Scientist: The target is a bacterial DUF5615 domain-containing protein. Where does the antibody Fv sit on it?

Colleague: On a mostly helical surface that mixes charged and nonpolar side chains. All structures and outcomes here are computed, and none has been checked by experiment.

Scientist: The target sequence is: MKILLDMNLSPSWVSTLRDGGHQATHWSSVGDASAPDTEIMQWARDHEHVVFTHDLDYGALLYATNASAPSVIQIRGEELRPQFIGDLVMSAIRKASVDLLAGALVTIDPHKMRISTLPLGRKG

The starting design is: VH: QVELVQSGAEVKKPGESLKISCKGSGYTSTPKAIGWVRQAPGKGLEWMGEIYLNSGLTEYSPSFQGQVTISADKSISTAYLQWSSLKASDTAMYYCARYDFKINAYHYWGQGTLVTVSS VL: DIALTQPASVSGSPGQSITISCTGTSSDVGYFRYVSWYQQHPGKAPKLMIYEDSKRPSGVSNRFSGSKSGNTASLTISGLQAEDEADYYCSSDTSNESYAVFGGGTKLTVL

Here is the predicted structure of the unmutated complex.
């Protein structure tokens, strides 16, 4: 799976995700560190990446735009280091891989995972 | 060279407890899961559950939830399978296997631990 | 209640090709995300033969090939040899659940 990490997660996730068999890229190697979330999301859509983030705004943007892509893995909680939560994230990606490839928001916290199929908004 | 070495064969009576082990050689810094697989005599493979060694996160087959306990000691790269009260139907070969996230399969297998439970 | 159904047995003569099927039978979960195939000789641990539906680990003969279409995965063994006589198991993870499943196994006899 191709995964794009935004600026609010450590670049050290790149090696962890690659060891898990994923193609991982941190936004700091792609674009401007001050880029808005909408630019990061558009790049992810154009390059078929799943966005991995701690930022709650990605879910709100998916809802507001009624978007079918990109898929987003949204982690919640205060512990964000791969050596502590890497297993949780790998388990979540393993469980949700089909949904993430088809279009989904996957929200992870220390106690649960939620999968929401994209688009999140009302269907006409 | 990745190897999984399991504890030796066990002969037990119904009602006794048992804890068997699976030790990985060569520590890796990557996320990995150790699964446990049962094979009753003359029967097929049954996935029992798995544990992620770094966090202790465990996952169980519905058929084995509450029937066994899977645990780990990260400091010695060892996973455990434990029964509080063995039954004759627990007689089986038990394999441990390491899930390789780069290939999404159980690539490395232990030699098996034969558990015999008889009165 | 997820099951992978395999034939109980298959047979073939040396040099022939055979195919072992693996079909999901009872669930809306995506238990065919990544199908793997394992060979088990009597008294031995299982050995990974195919991963991610169709890929071979290093050291596995190209006589072994895997495919998946819809809800059915297949293992094909071409140019059968006596040492191919073993039990074969498919496996896949379940969607939205935290567990894996094995098929019931297929005994291959080489006549």
């Amino acid at each position: 799976m191709k995964i794009l990490l935004d600026m609010n997660l450590s670049p050290s996730w790149v090696s962890t995700l690659r060891d898990g068999g994923h193609q991982a890229t941190h936004w700091s190697s792609v674009g401007d560190a001050s880029a808005p979330d909408t630019e990061i999301m558009q790049w992810a859509r154009d390059h078929e990446h799943v966005v991995f983030t701690h930022d709650l705004d990605y879910g709100a943007l998916l809802y507001a735009t009624n978007a079918s892509a990109p898929s987003v893995i949204q982690i919640r909680g205060e512990e964000l280091r791969p050596q502590f939560i890497g297993d949780l994230v790998m388990s979540a990606i393993r469980k949700a891989s089909v949904d993430l490839l088809a279009g989904a928001l996957v929200t992870i916290d220390p106690h649960k995972m939620r999968i929401s199929t994209l688009p999140l908004g009302r269907k006409g | 060279q990745v190897e999984l070495v399991q504890s030796g064969a066990e002969v037990k009576k119904p009602g006794e407890s048992l804890k068997i082990s699976c030790k990985g050689s060569g520590y890796t810094s990557t996320p990995k899961a150790i699964g446990w697989v049962r094979q009753a005599p003359g029967k097929g493979l049954e996935w029992m559950g798995e544990i992620y060694l770094n966090s202790g996160l465990t996952e169980y087959s519905p058929s084995f939830q509450g029937q066994v306990t899977i645990s780990a000691d990260k400091s010695i790269s060892t996973a455990y399978l434990q029964w509080s009260s063995l039954k004759a139907s627990d007689t089986a070969m038990y394999y441990c296997a390491r899930y390789d996230f780069k290939i999404n399969a159980y690539h490395y297998w232990g030699q098996g631990t034969l558990v015999t439970v008889s009165s | 209640d997820i099951a992978l159904t395999q034939p109980a047995s298959v047979s073939g003569s040396p040099g022939q090709s055979i195919t072992i099927s693996c079909t999901g039978t009872s669930s809306d979960v995506g238990y065919f995300r990544y199908v793997s195939w394992y060979q088990q000789h009597p008294g031995k641990a299982p050995k990974l033969m195919i991963y991610e539906d169709s890929k071979r680990p290093s050291g596995v003969s190209n006589r072994f090939s895997g495919s998946k279409s819809g809800n059915t995965a297949s293992l094909t063994i071409s140019g059968l040899q006596a040492e191919d006589e073993a039990d074969y198991y498919c496996s896949s993870d379940t969607s939205n659940e935290s567990y894996a499943v094995f098929g019931g196994g297929t005994k291959l006899t080489v006549l």

Colleague: Numbering runs sequentially along each chain. H: and L: mark the binder's heavy and light chains, and residues without a prefix belong to the target.

Scientist: The first mutant combines H:Y52F and L:S98G. What happens?

Colleague: H:Tyr52 in CDR-H2 rests against Asp87 and Ser91, while L:Ser98 in CDR-L3 hydrogen-bonds to Lys95. The mutant scores above the start and becomes the running best. H:Phe52 keeps both contacts and adds Met90, whereas L:Gly98 has no steady partner. Elsewhere, L:Tyr99 replaces H:Glu59 in bonding to Ser91 and meets Arg94, L:Phe32 reaches Leu101, and H:Phe101 leaves Met90. A less polar ring or a more flexible loop may help, but their effects cannot be separated.

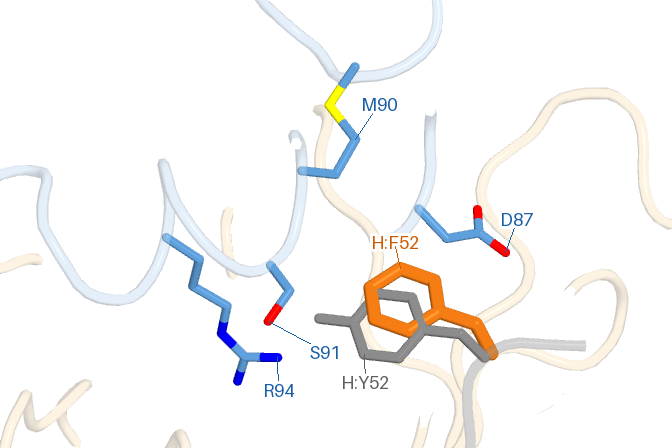
H:Y52F is shown with Asp87, Met90, Ser91 and Arg94, with the old side chain gray, the new one orange and target residues blue. The close-ups each come from a single predicted structure, whose polar contacts are dashed; some don't hold up in repeat predictions, and the text doesn't count them.

Scientist: What about H:S55R?

Colleague: H:Ser55 in CDR-H2 nestles against Asp87, hydrogen-bonding through both backbone and side chain. The mutant is expected to be a much weaker binder than the running best. No reliable pose emerges. Although arginine complements aspartate's charge, it is probably too bulky to preserve serine's close fit.

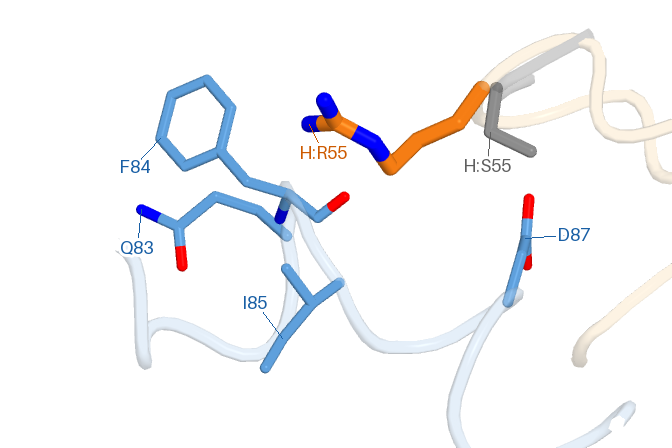
H:S55R is overlaid on the earlier design's pose beside Gln83, Phe84, Ile85 and Asp87.

Scientist: And H:N54Y with H:Y106K?

Colleague: H:Asn54 in CDR-H2 only grazes Asp87, and H:Tyr106 in CDR-H3 hydrogen-bonds to Arg94. This pair scores far below the running best, and its placement is uncertain. The new ring might crowd CDR-H2, or the lysine might repel Arg94.

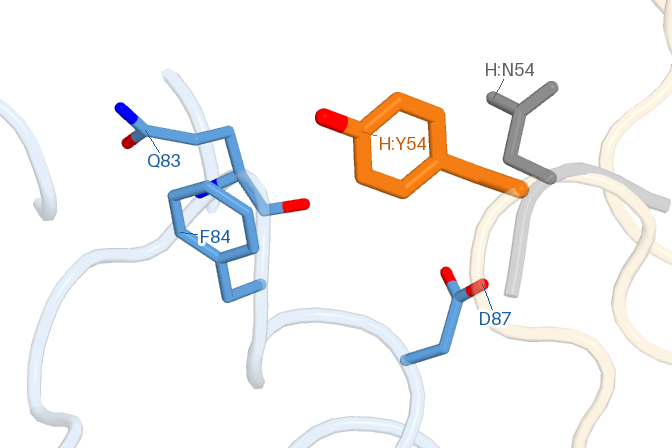
H:N54Y is laid onto the earlier design's pose near Gln83, Phe84 and Asp87.

Scientist: How do H:K102N and H:Y106L fare together?

Colleague: Both sit in CDR-H3, where H:Lys102 lies against Asp19 and H:Tyr106 bonds to Arg94. A much weaker binder is expected, with no dependable pose to inspect. Losing a positive charge near Asp19 could matter, as could losing tyrosine's ring and hydroxyl.

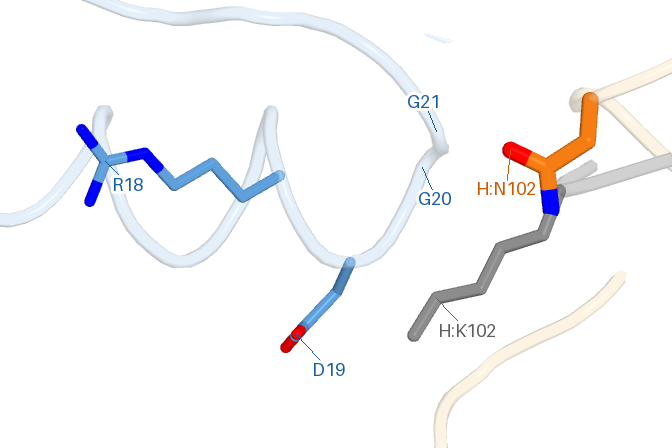
H:K102N is shown with Arg18, Asp19, Gly20 and Gly21.

Scientist: What does L:Y99T do?

Colleague: L:Tyr99 in CDR-L3 hydrogen-bonds to Ser91 and lies across Ser91, Arg94 and Lys95. The mutant scores below the running best. Threonine makes no lasting contact, and the contacts of H:Phe52 with Met90 and L:Phe32 with Leu101 disappear. H:Tyr99 gains a bond to Arg94 and H:Phe101 regains Met90, apparently without compensating. Threonine is probably too short to span this stretch of helix.

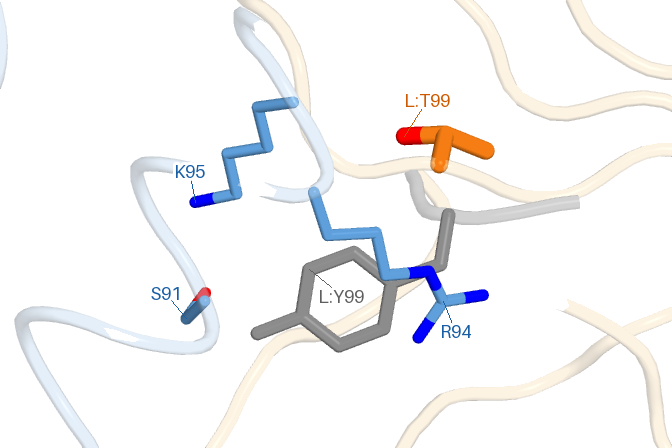
L:Y99T appears beside Ser91, Arg94 and Lys95.

Scientist: What happens with H:F52N?

Colleague: H:Phe52 covers Asp87, Met90 and Ser91. With asparagine there, the design scores far below the running best and cannot be placed reliably. A small polar amide likely cannot replace the ring's broad packing surface.

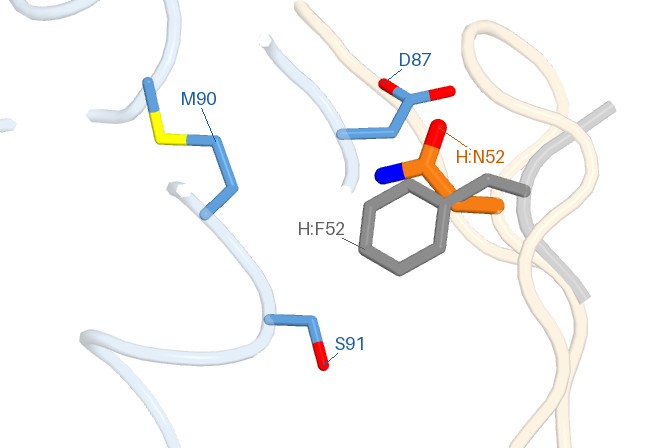
H:F52N is superimposed on the earlier design's pose with Asp87, Met90 and Ser91.

Scientist: And H:F101L?

Colleague: H:Phe101 in CDR-H3 touches Gly20 and Arg94, bridging two segments of the target. This mutant is expected to be a far weaker binder. Its pose is unresolved, but the result suggests that hydrophobicity alone is insufficient and that the ring's flat shape or reach matters.

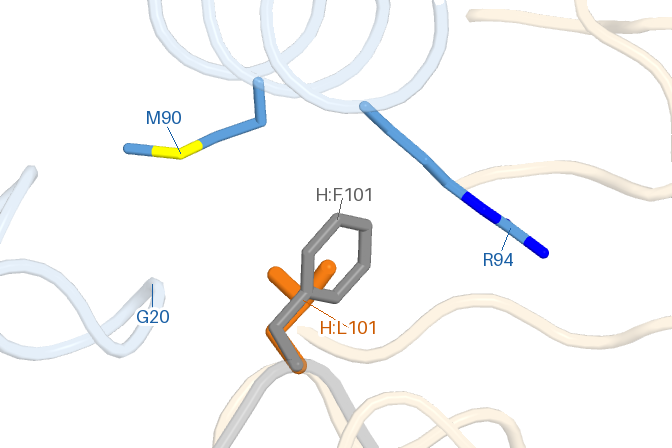
H:F101L is overlaid on the earlier design's pose among Gly20, Met90 and Arg94.

Scientist: What comes of pairing L:G30R with L:D93V?

Colleague: L:Gly30 in CDR-L1 has no consistent target contact, while L:Asp93 in CDR-L3 forms a salt bridge with Arg94. The pair scores above the running best, so both mutations carry forward. L:Arg30 now leans on Val98, and L:Val93 has no steady partner. Met90 passes from H:Phe52 to H:Phe101, while H:Tyr106 loses its Arg94 bond and L:Phe32 leaves Leu101. The added packing may help, and the salt bridge may be dispensable because H:Glu50 also pairs with Arg94. Neither mutation can take the credit alone.

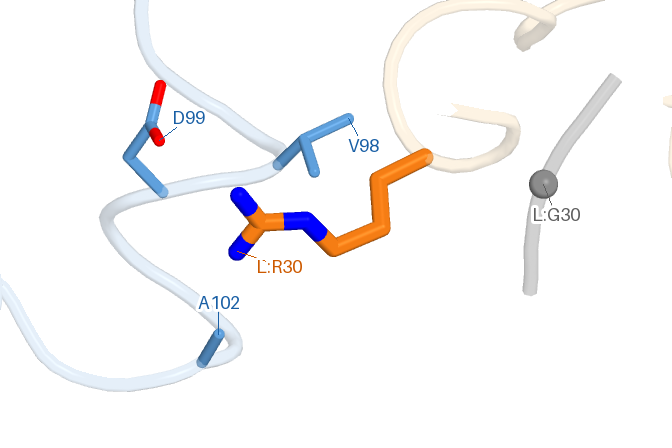
L:G30R is shown with Val98, Asp99 and Ala102.

Scientist: How does H:F101Y compare?

Colleague: H:Phe101 now contacts Gly20, Met90 and Arg94. The tyrosine version is expected to be a weaker binder. It keeps Met90 and Arg94 and adds a hydrogen bond to the latter, but loses Gly20. Accommodating the hydroxyl may shift the ring, costing more than the bond returns.

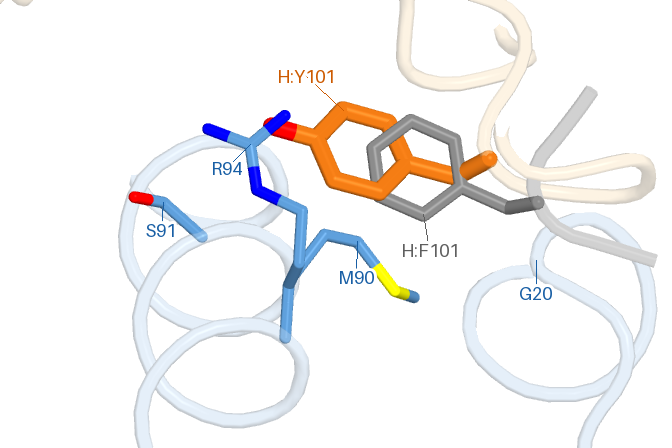
H:F101Y appears with Gly20, Met90, Ser91 and Arg94.

Scientist: What about H:F52R?

Colleague: In the running best, H:Phe52 rests on Asp87 and Ser91. The mutant scores far below it and yields no trustworthy pose. A flexible, charged chain probably replaces the ring's packing poorly, and nearby Arg94 may repel it.

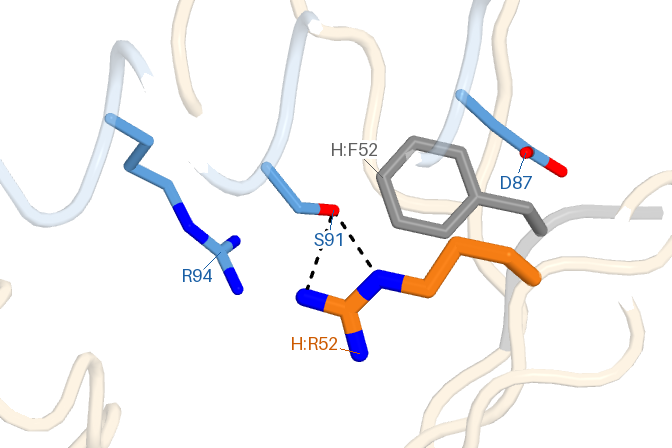
H:F52R is drawn with Asp87, Ser91 and Arg94.

Scientist: And H:L57I together with L:Y31F?

Colleague: H:Leu57 in CDR-H2 touches Asp87, and L:Tyr31 in CDR-L1 hydrogen-bonds to Asp99. The result is expected to be a much weaker binder. H:Ile57 contacts Asp87 and Leu88, while L:Phe31 has no stable hold on the target. The missing hydroxyl is a plausible cause, though isoleucine's branching near the backbone could also contribute.

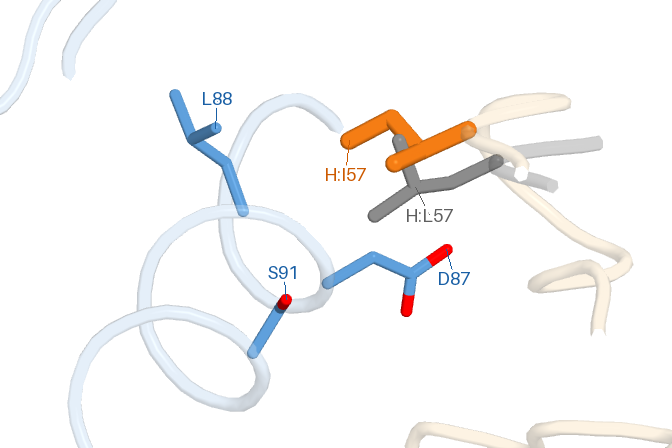
H:L57I is shown beside Asp87, Leu88 and Ser91.

Scientist: What does H:P31I do?

Colleague: H:Pro31 in CDR-H1 sits against Met90. This mutant is expected to be a stronger binder and becomes the running best. Isoleucine touches the same residue, so the contacts do not explain the gain. It may fit methionine's nonpolar surface better, or removing proline may relax the loop.

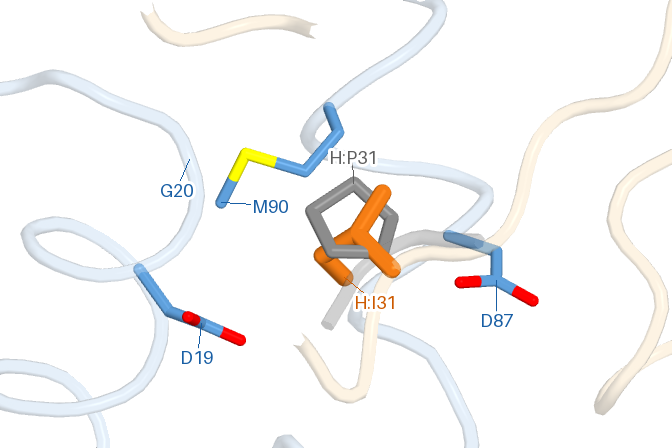
H:P31I appears with Asp19, Gly20, Asp87 and Met90.

Scientist: How about H:I31E with H:F101H?

Colleague: Both original residues contact Met90, and H:Phe101 also meets Gly20 and Arg94. The mutant scores far below the running best. It adopts a different pose, with H:Glu31 just brushing Asp87 and H:His101 against Met90 and Ser91. Making both side chains more polar probably disrupts the nonpolar cluster around Met90, though each one's share is unknown.

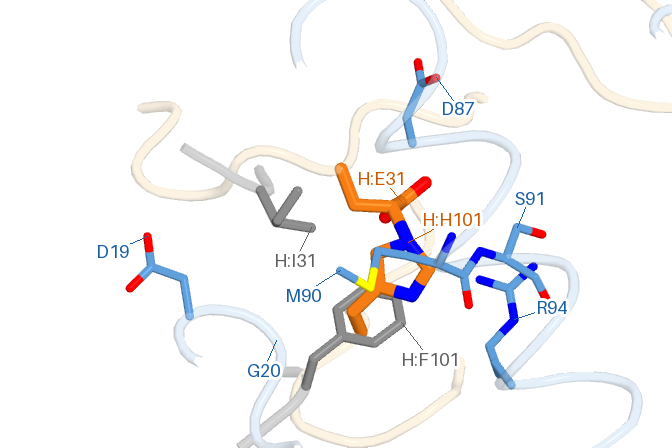
H:F101H and H:I31E are shown with Asp19, Gly20, Asp87, Met90, Ser91 and Arg94.

Scientist: And H:K102D?

Colleague: H:Lys102 lies against Asp19. Reversing its charge gives a design that scores below the running best. The aspartate only skims Arg18, Asp19 and Gly21, likely because it is shorter and shares Asp19's negative charge.

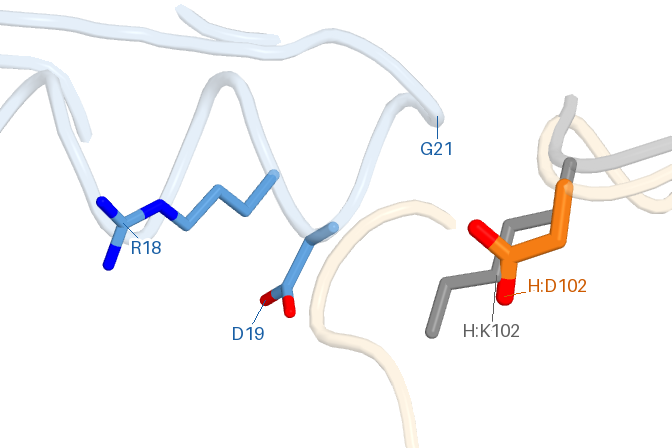
H:K102D is drawn beside Arg18, Asp19 and Gly21.

Scientist: What happens with H:F101I and L:R33N?

Colleague: H:Phe101 spans Gly20, Met90 and Arg94, while L:Arg33 in CDR-L1 hydrogen-bonds to Ser97 and touches Val98. A far weaker binder is expected. H:Ile101 keeps Gly20 and Met90 but loses Arg94, and L:Asn33 keeps Val98 but loses Ser97. L:Tyr31 also slips off Val98, although H:Lys102 gains Gly21. Both replacements may lack the necessary reach, and either could dominate.

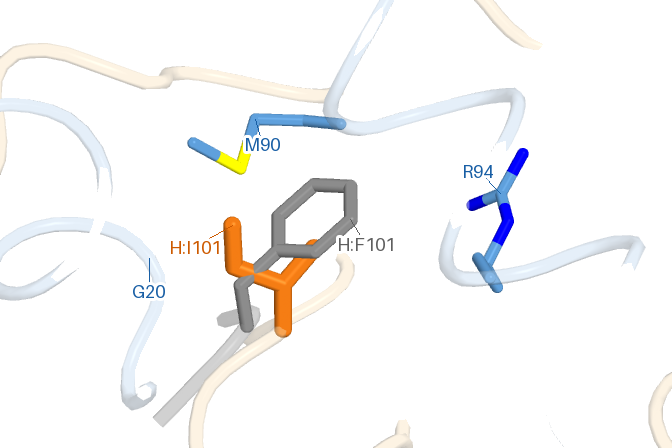
H:F101I is shown among Gly20, Met90 and Arg94.

Scientist: Which design is best overall?

Colleague: The one carrying H:P31I, H:Y52F, L:G30R, L:D93V and L:S98G. It scores far above the start, and its interface is predicted with confidence.

Its sequence is: VH: QVELVQSGAEVKKPGESLKISCKGSGYTSTIKAIGWVRQAPGKGLEWMGEIFLNSGLTEYSPSFQGQVTISADKSISTAYLQWSSLKASDTAMYYCARYDFKINAYHYWGQGTLVTVSS VL: DIALTQPASVSGSPGQSITISCTGTSSDVRYFRYVSWYQQHPGKAPKLMIYEDSKRPSGVSNRFSGSKSGNTASLTISGLQAEDEADYYCSSVTSNEGYAVFGGGTKLTVL

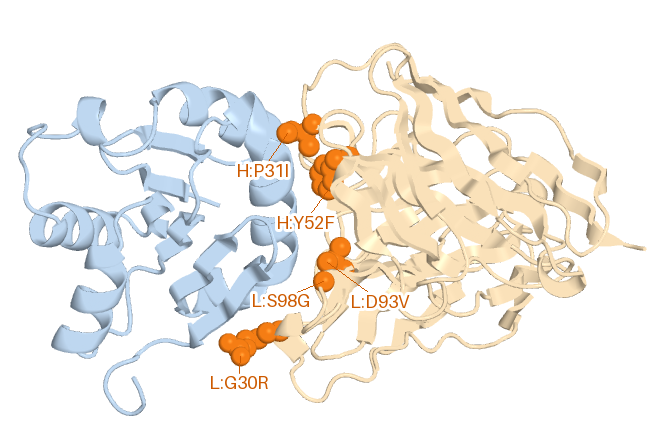
The whole final complex has the target pale blue, the binder pale orange and side chains that differ from the start as orange spheres.

Scientist: So what does this target want from a binder?

Colleague: The predictions favor nonpolar and aromatic packing along the helix from Asp87 to Lys95. That means H:Ile31 against Met90, H:Phe52 over Asp87 and Ser91, and H:Phe101 bridging Gly20, Met90 and Arg94. L:Tyr99 is also preferred over threonine, although it is not among the final model's main contacts.

Around that core, they favor small, hydrogen-bonding H:Ser55 at Asp87 and long, positive H:Lys102 at Asp19. In the final model, L:Arg30, L:Tyr31 and L:Arg33 surround Val98, with the latter two bonding to Asp99 and Ser97, respectively. H:Leu57 covers Asp87 and Leu88, and L:Val93 touches Arg94. Support for those five comes only from paired mutations. Salt bridges from H:Glu50 to Arg94 and H:Glu59 to Lys95 remain, but no mutant tests them.

The predictions argue against swapping the central rings for smaller or charged side chains, adding a hydroxyl to H:Phe101, putting arginine in place of H:Ser55, or making H:Lys102 acidic. Here, an extra hydrogen bond or an opposite charge seems unable to make up for a poorer fit.